The starting design is a 66-residue minibinder that lays two helices against its target, a DUF4913 domain-containing protein from Micrococcaceae.

Target sequence: MSQENFADVDASGAETTTVDETPLVYANAEQWVQEWLLPHYRRNLNRRKWDPRWWAYEEAGTVLEALWESWEQMRREDAIAAVLWFRDLMWPIMDHLTSEDGPFWAYDPPAQSQPPATWPTESTPEGWWGEAY

Starting binder sequence: VEVTDRLLEALVSALESHRDQARDGGDEDEGLYEEQYVFAIQEIFEVSEDEAREILARVRAYAAAQ

Modelled complex:
């Protein structure tokens, strides 16, 4: 069976109804970050922050997994969609994550590398959202 | 991949948006940005580095002609 799952072709050669199961290029976000993202995103680190353990930060881990999944989807689309993915997702997200005031702001090796604490919140008054869950 | 005027317009928008954002963040390494744009074009169009540099030159010429 071929590695492509876009279509099943019957014995007559006519294309039949298929399930679009395009294979992922990367097995997980960690592989994608290491092998694709970081080679394609390079910046001057003098004013940037990046913890090699990016996956230990809830914000970075969640966003980069979503970015990887969006990359897997967008690589199947046309060139304009790919351009917009860079403009709207990859560059803005990476520029934010690596900024001095982004989620890695406290990364200061070898002194300290713990993710920042969660900000506090207060509960809404009873009934604020309508019916209770 | 065919490089249409619509595609050139999208690329101009993306590169200008990114350059403005990077400038606001204090980055001054224009050479590194050029290389990143070349890498992005290589990925988008699945072309060689030389072809990507030619496309980037077209994008910049298109933007200058506006």
């Amino acid at each position: 069976m071929s590695q492509e799952n876009f279509a099943d072709v019957d014995a007559s050669g006519a294309e039949t109804t298929t399930v679009d199961e395009t294979p992922l290029v990367y097995a997980n976000a960690e592989q994608w970050v290491q092998e694709w993202l970081l080679p394609h995103y390079r910046r001057n680190l003098n004013r940037r922050k990046w913890d090699p353990r990016w996956w230990a930060y809830e914000e970075a881990g969640t966003v980069l997994e979503a970015l990887w999944e969006s990359w897997e989807q967008m690589r199947r689309e046309d060139a304009i969609a790919a351009v917009l993915w860079f403009r709207d997702l990859m560059w803005p997200i990476m520029d934010h994550l690596t900024s001095e005031d982004g989620p890695f702001w406290a990364y200061d090796p070898p002194a300290q590398s713990q993710p920042p604490a969660t900000w506090p919140t207060e509960s809404t008054p009873e009934g604020w959202w309508g019916e209770a869950y | 991949v065919e490089v249409t005027d619509r595609l050139l317009e999208a690329l101009v928008s993306a590169l200008e948006s990114h350059r403005d954002q990077a400038r606001d963040g204090g980055d001054e390494d224009e050479g590194l940005y050029e290389e990143q744009y070349v890498f992005a074009i290589q990925e988008i169009f699945e072309v060689s580095e030389d072809e990507a540099r030619e496309i980037l030159a077209r994008v910049r010429a298109y933007a200058a002609a506006q």

Every structure and binding outcome here comes from prediction, and none from measurement.

The binder's first helix runs along a nonpolar stretch of the target formed by A79, I80 and V83, continues past target R87, and reaches target W91, R43 and D95. Its second helix shares part of that surface, also covers target A82 and F86, and meets the target segment from H40 to R43. Each mutant is made from the current lead and compared with it, beginning with this design.

In L11Q+Y37M, the swaps replace a leucine resting on target V83 and a tyrosine lying against target W91. Predicted affinity is far lower, and the model cannot place the binder reliably. A polar amide probably suits the valine surface poorly, though losing the aromatic ring may also matter.

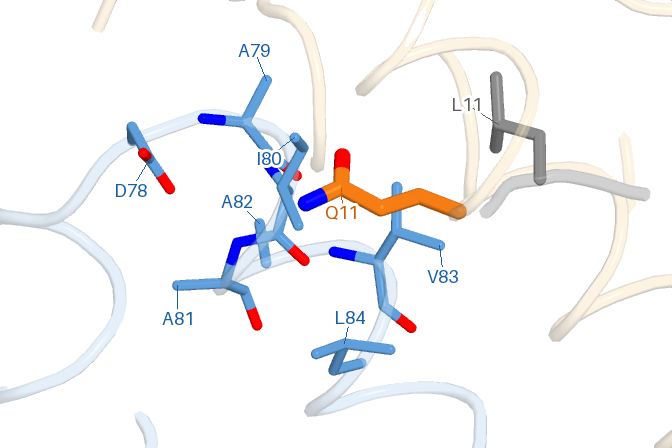
L11Q laid onto the earlier pose near target V83, with the old side chain gray, the new one orange and target residues blue. In every panel, a dashed line is a polar contact in that particular model; the description keeps to bonds found in a majority of the models.

A14D+F39Q changes two residues that lean on target arginines, binder A14 on R87 and binder F39 on R42. This mutant is a much poorer predicted binder, with no dependable pose. Aspartate might seem a natural partner for arginine, but the original contacts may rely on close nonpolar packing against the arginine side chains.

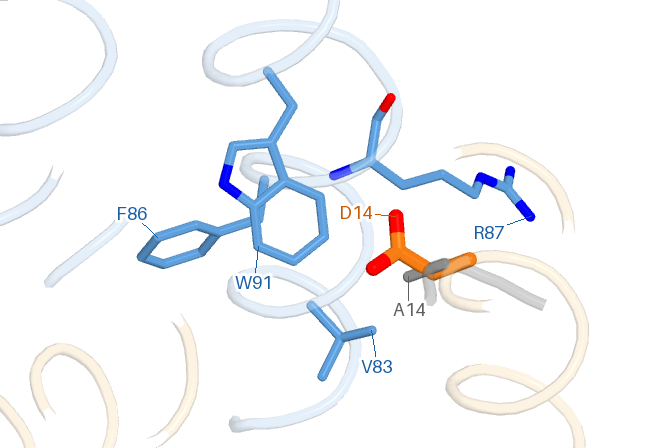
A14D laid onto the earlier pose, with target V83, F86, R87 and W91.

H18K+I44T alters both helices. Binder H18 hydrogen-bonds to target R43 and D95 and touches W91, while binder I44 nestles among target A79, A82, V83 and F86. The predicted effect is strongly negative, and the binding position becomes uncertain. Threonine may be too small and polar for that hydrophobic patch, and lysine may be repelled by target R43.

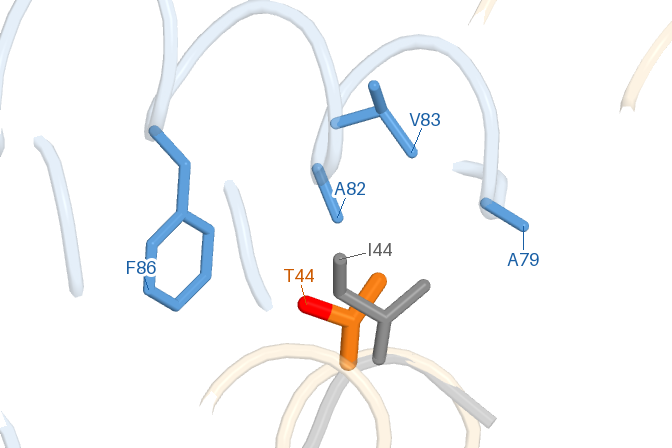
I44T laid onto the earlier pose, with target A79, A82, V83 and F86.

Q36D+E43S falls on the second helix. Binder Q36 hydrogen-bonds to target R43 and the H40 backbone and touches target Y41 and W91, whereas binder E43 only grazes target W36 and H40. The mutant is predicted to bind better and becomes the current lead. Binder D36 forms a salt bridge with target R43 and still touches W91, although binder L15 leaves target W91 and binder H18 loses its bond to target D95. Either the new charge pair or the smaller side chain at binder position 43 could account for the gain.

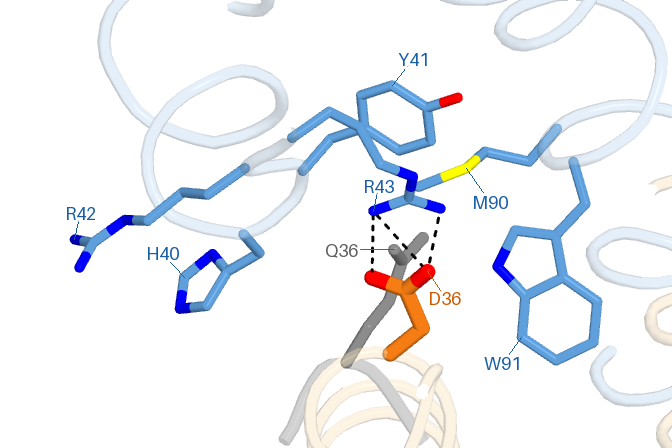
Q36D beside target H40, Y41, R43 and W91.

R6K+A40S exchanges an arginine lying against target I80 and an alanine touching target F86 and W91. Predicted affinity is much higher, so both swaps join the current lead. Binder K6 stays on target I80 and binder S40 on target W91. Nearby, binder S43 now meets target H40 and F86, and binder F45 reaches target A79. The binder gives up its D36 salt bridge, its Y37 contact with target W91 and its I44 contact with target A79. This pattern suggests that the second helix settles differently, but neither swap can take the credit alone.

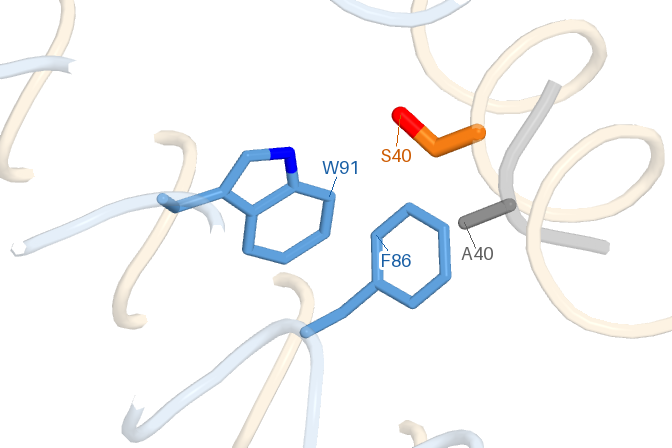
A40S next to target F86 and W91.

L7F+A10V enlarges binder L7, which sits on target A79 and I80, and binder A10, which sits on target V83. By the model, the mutant is far less likely to bind. The phenylalanine keeps the leucine's partners, and the valine spreads across target I80, V83 and L84. These contacts do not explain the loss, though extra bulk may disturb the seating of the helix.

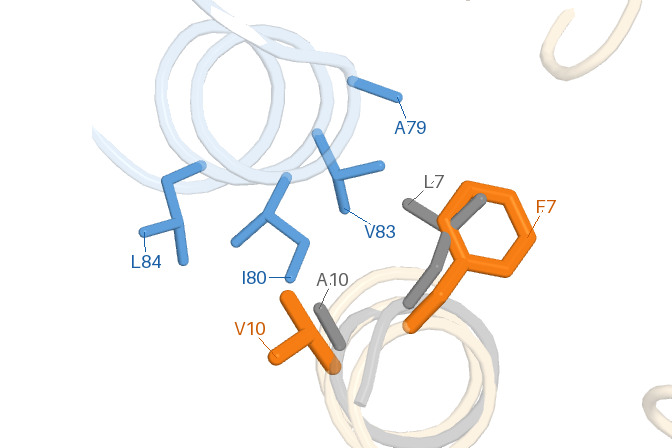
L7F+A10V against target A79, I80, V83 and L84.

Both swaps in S13D+A14F face target R87, which hydrogen-bonds to the serine and touches the alanine. The mutant is predicted to bind much worse, and no clear binding mode emerges. Aspartate and phenylalanine at binder position 14 have each accompanied a large loss, suggesting limited room there, although neither comes alone.

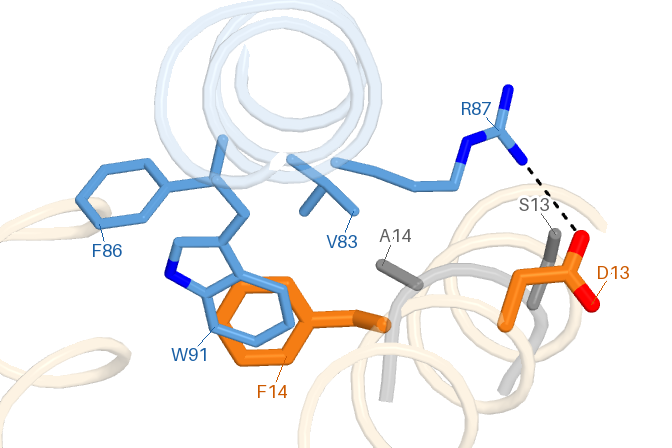
S13D+A14F with target V83, F86, R87 and W91.

Q21E+S43E replaces a glutamine at the fringe of target W91, P92 and D95 and the serine that meets target H40 and F86. The predicted effect is negative. The restored glutamate at binder position 43 forms a salt bridge with target R43 and a hydrogen bond to target W91. However, binder E21 lies near the like charge of target D95, and binder F39 slips off target H40. These costs may outweigh the new bonds.

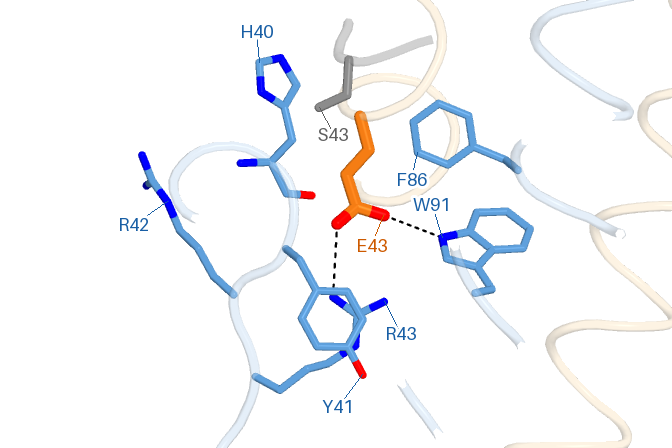
S43E among target H40, R43, F86 and W91.

L7W+G26Q changes the leucine on target A79 and I80, along with a loop glycine that skims target R47. Predicted affinity is far lower, and the binder has no trustworthy placement. Tryptophan may be too large for the leucine's site, and the loop may also need the flexibility of glycine.

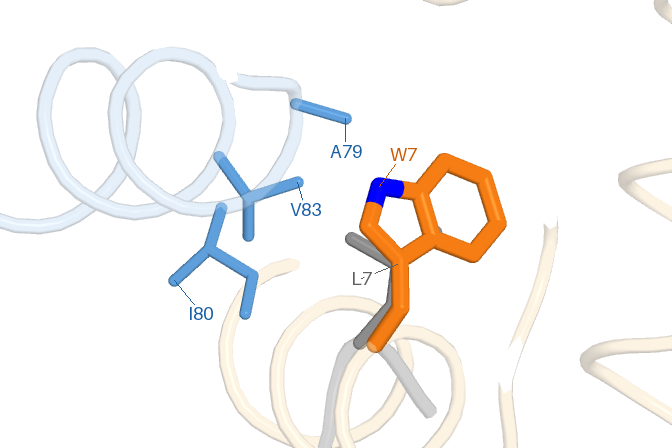
L7W near target A79, I80 and V83.

L7F+S43F puts aromatic rings in place of that same leucine and the serine against target H40 and F86. The result is a much poorer predicted binder whose pose is unresolved. Crowding is plausible at either site, and both mutants carrying L7F fare badly.

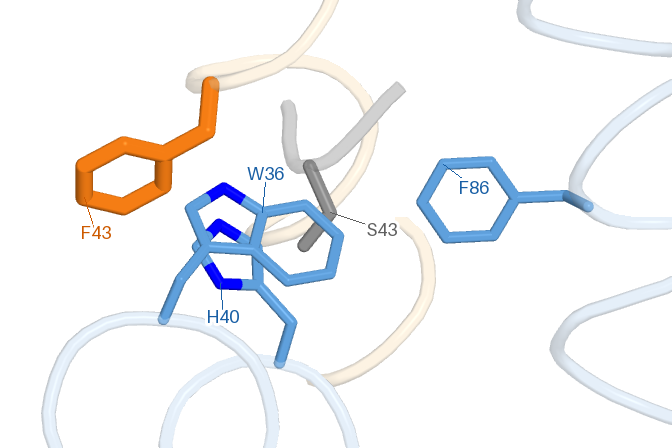
S43F beside target W36, H40 and F86.

In H18W+S43M, the outgoing histidine rests on target W91 and the outgoing serine on target H40 and F86. The predicted effect is large and negative. The tryptophan keeps the contact with target W91, while the methionine retains target H40 but loses F86. The longer chain may not fit where serine does, though the bulk of tryptophan could contribute.

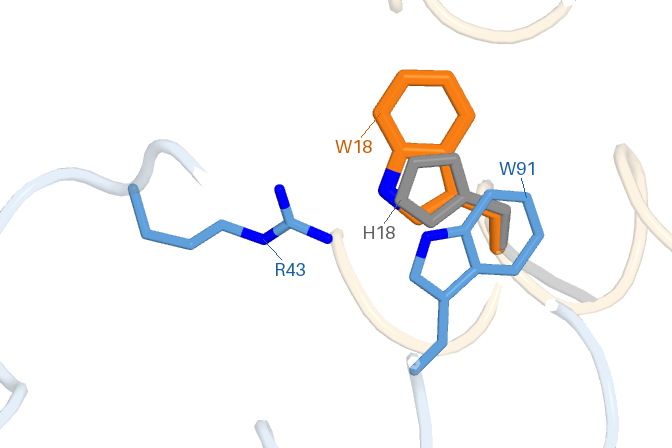
H18W with target R43 and W91.

F39L+E46Q replaces a ring lying against target H40 and R42 and a loop glutamate that brushes target W36. This mutant is predicted to bind far worse. The leucine holds no lasting contact, and the glutamine only skirts target W36 and H40. The flat face of phenylalanine probably fits against histidine and arginine in a way that a shorter, branched chain cannot.

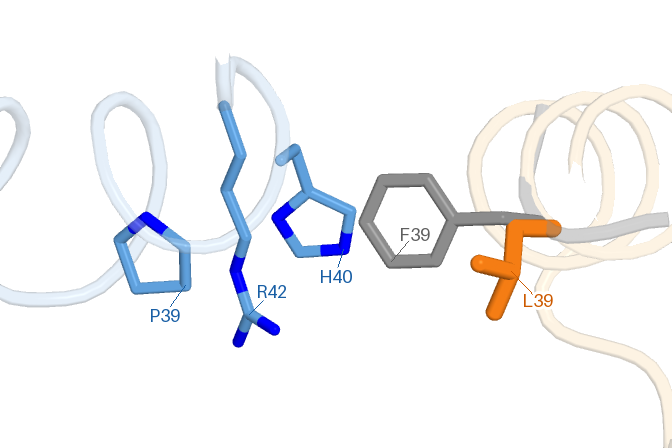
F39L near target P39, H40 and R42.

S43R+I44M changes two neighbors, the serine on target H40 and F86 and the isoleucine on target A82, V83 and F86. Predicted affinity is lower. The new arginine touches and hydrogen-bonds to target H40 but leaves F86, and the methionine trades target A82 for W91. Two long, flexible side chains may fit less snugly than the compact pair they replace.

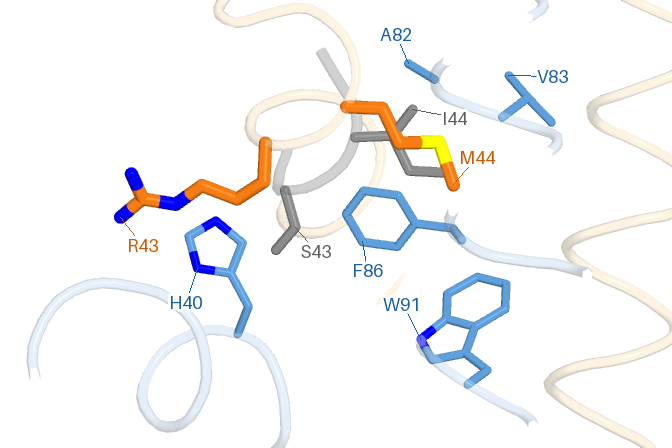
S43R+I44M with target H40, A82, V83, F86 and W91.

S17T+E46F swaps a serine touching target R87 and the glutamate at the edge of target W36. The model rates this mutant less likely to bind. Threonine keeps the contact with target R87, and phenylalanine finds no stable partner. The contacts offer little explanation, although an exposed ring in place of a charge may be unfavorable.

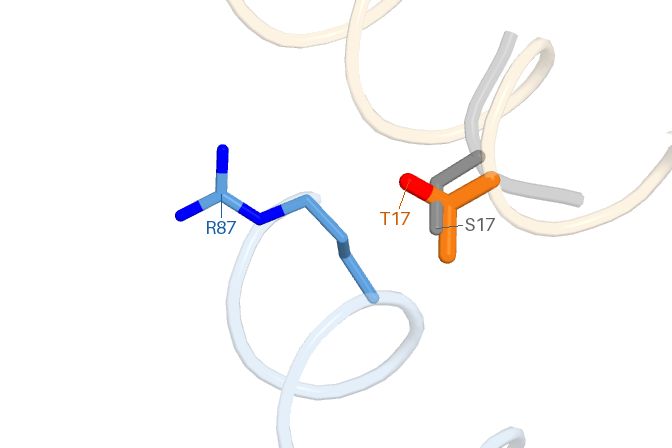
S17T next to target R87.

Y33S+F45L replaces a loop tyrosine, which by now has no persistent target contact, and a phenylalanine resting on target A79 and V83. The mutant is a better predicted binder and takes over as the current lead. The serine also stays clear of the target, the leucine only brushes A79 and V83, and binder K6 leaves target I80. Lighter contact does not itself explain the gain, but removing either ring might let the binder settle more comfortably.

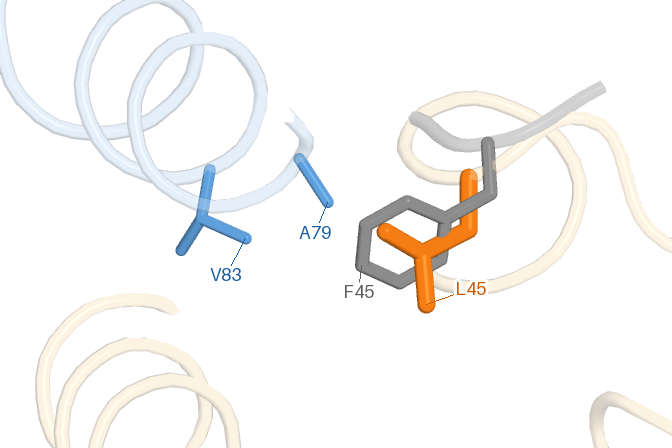
F45L beside target A79 and V83.

H18N+A22L changes the histidine on target W91 and an alanine with no regular target partner. Predicted affinity is about the same, and the current lead stays. Asparagine touches target W91 and hydrogen-bonds to target R43, while leucine just reaches target R43, R48 and D95. The added bond may merely replace one made with water.

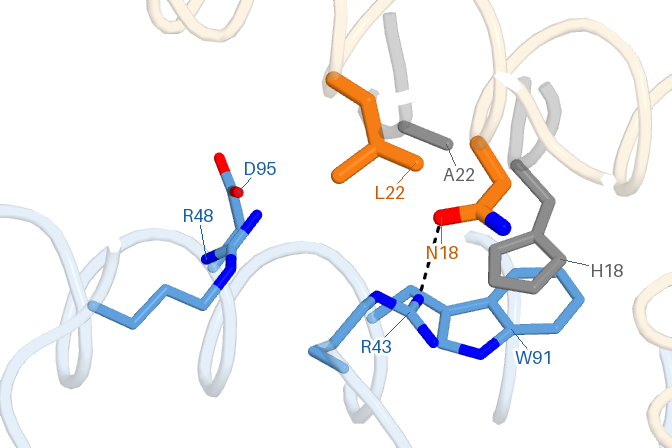
H18N+A22L with target R43, R48, W91 and D95.

V1R+L7Q alters the terminal valine, in glancing contact with target A79, and the leucine covering target A79 and I80. The predicted effect is sharply negative, leaving no convincing pose. Glutamine is near leucine in size but polar. Together with the aromatic swaps, this suggests that binder position 7 needs both moderate size and nonpolar character, although the new arginine may share the blame.

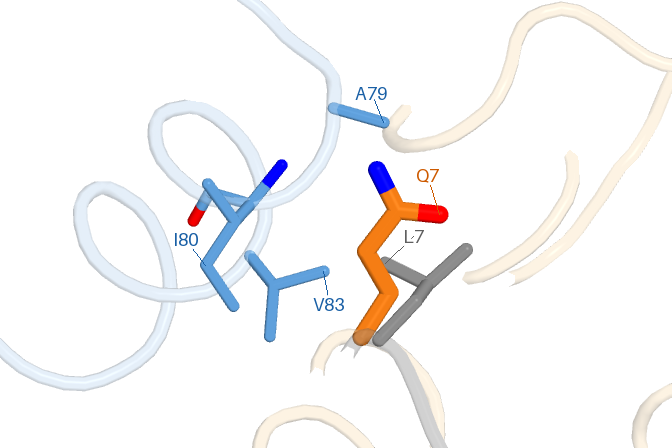
L7Q near target A79, I80 and V83.

H18E+D24K replaces the histidine against target W91 and an aspartate that makes no sustained contact. The predicted effect is neutral, so neither swap is kept. Glutamate still touches target W91 and forms a salt bridge with target R43, and lysine pairs with target D95. Such charge pairs may only repay the cost of shedding water.

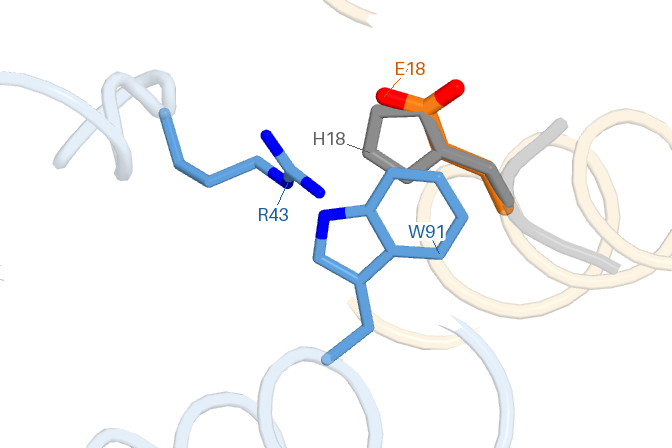
H18E beside target R43 and W91.

H18L+E35I puts nonpolar side chains in place of the same histidine and a glutamate that does not engage the target. Predicted affinity is essentially unchanged, and the current lead stands. Leucine lies on target W91, and isoleucine remains unengaged. Binder position 18 appears to accept varied chemistry in a side chain of moderate size.

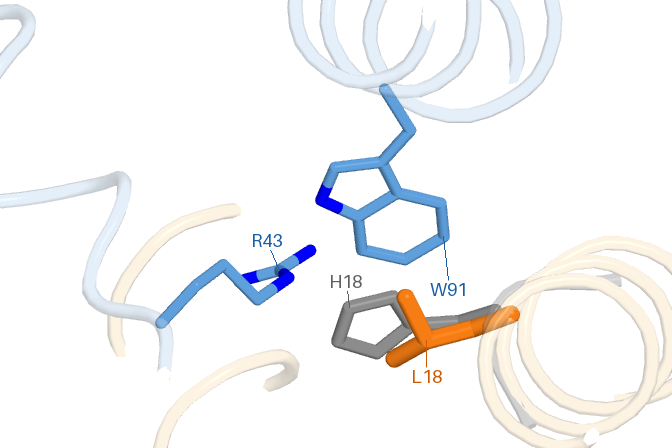
H18L with target R43 and W91.

The best design overall carries R6K+Y33S+Q36D+A40S+E43S+F45L. It is predicted to bind far better than the starting design, and its interface is modelled with confidence.

Final binder sequence: VEVTDKLLEALVSALESHRDQARDGGDEDEGLSEEDYVFSIQSILEVSEDEAREILARVRAYAAAQ

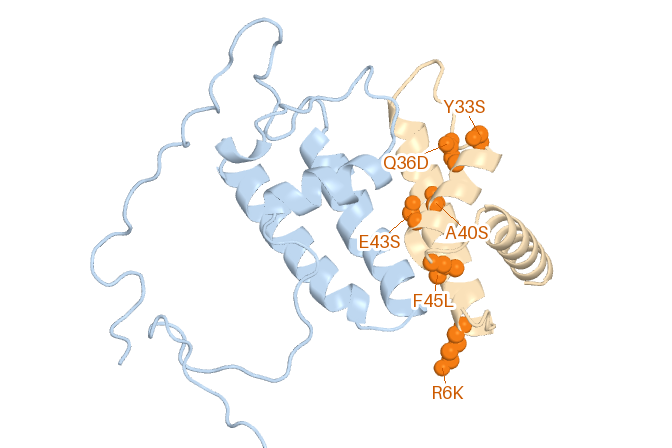
The whole final complex, with the target pale blue, the binder pale orange and side chains that differ from the start as orange spheres.

The predictions favor a binder that covers the target's nonpolar surface with modestly sized side chains. On the first helix, that means binder L7 on target A79 and I80, binder A10 and L11 on target V83, and small S13 and A14 beside target R87, with the serine supplying a hydrogen bond. On the second, it means aromatic F39 against target H40 and R42, small S40 on target W91, small S43 on target H40 and F86, and branched, hydrophobic I44 among target A82, V83, F86 and W91. Binder H18 and Q21 also touch target W91, with asparagine, glutamate or leucine tolerated in place of the histidine, and binder D29 hydrogen-bonds to target N44.

Because the swaps come in pairs, these preferences remain inferences. The predictions argue against polar replacements at binder positions 7, 11 and 44, extra bulk at 7, 10, 14 and 43, loss of the ring at 39, and an acid close to target D95. They favor a close, uncrowded fit over salt bridges or hydrogen bonds added at its expense.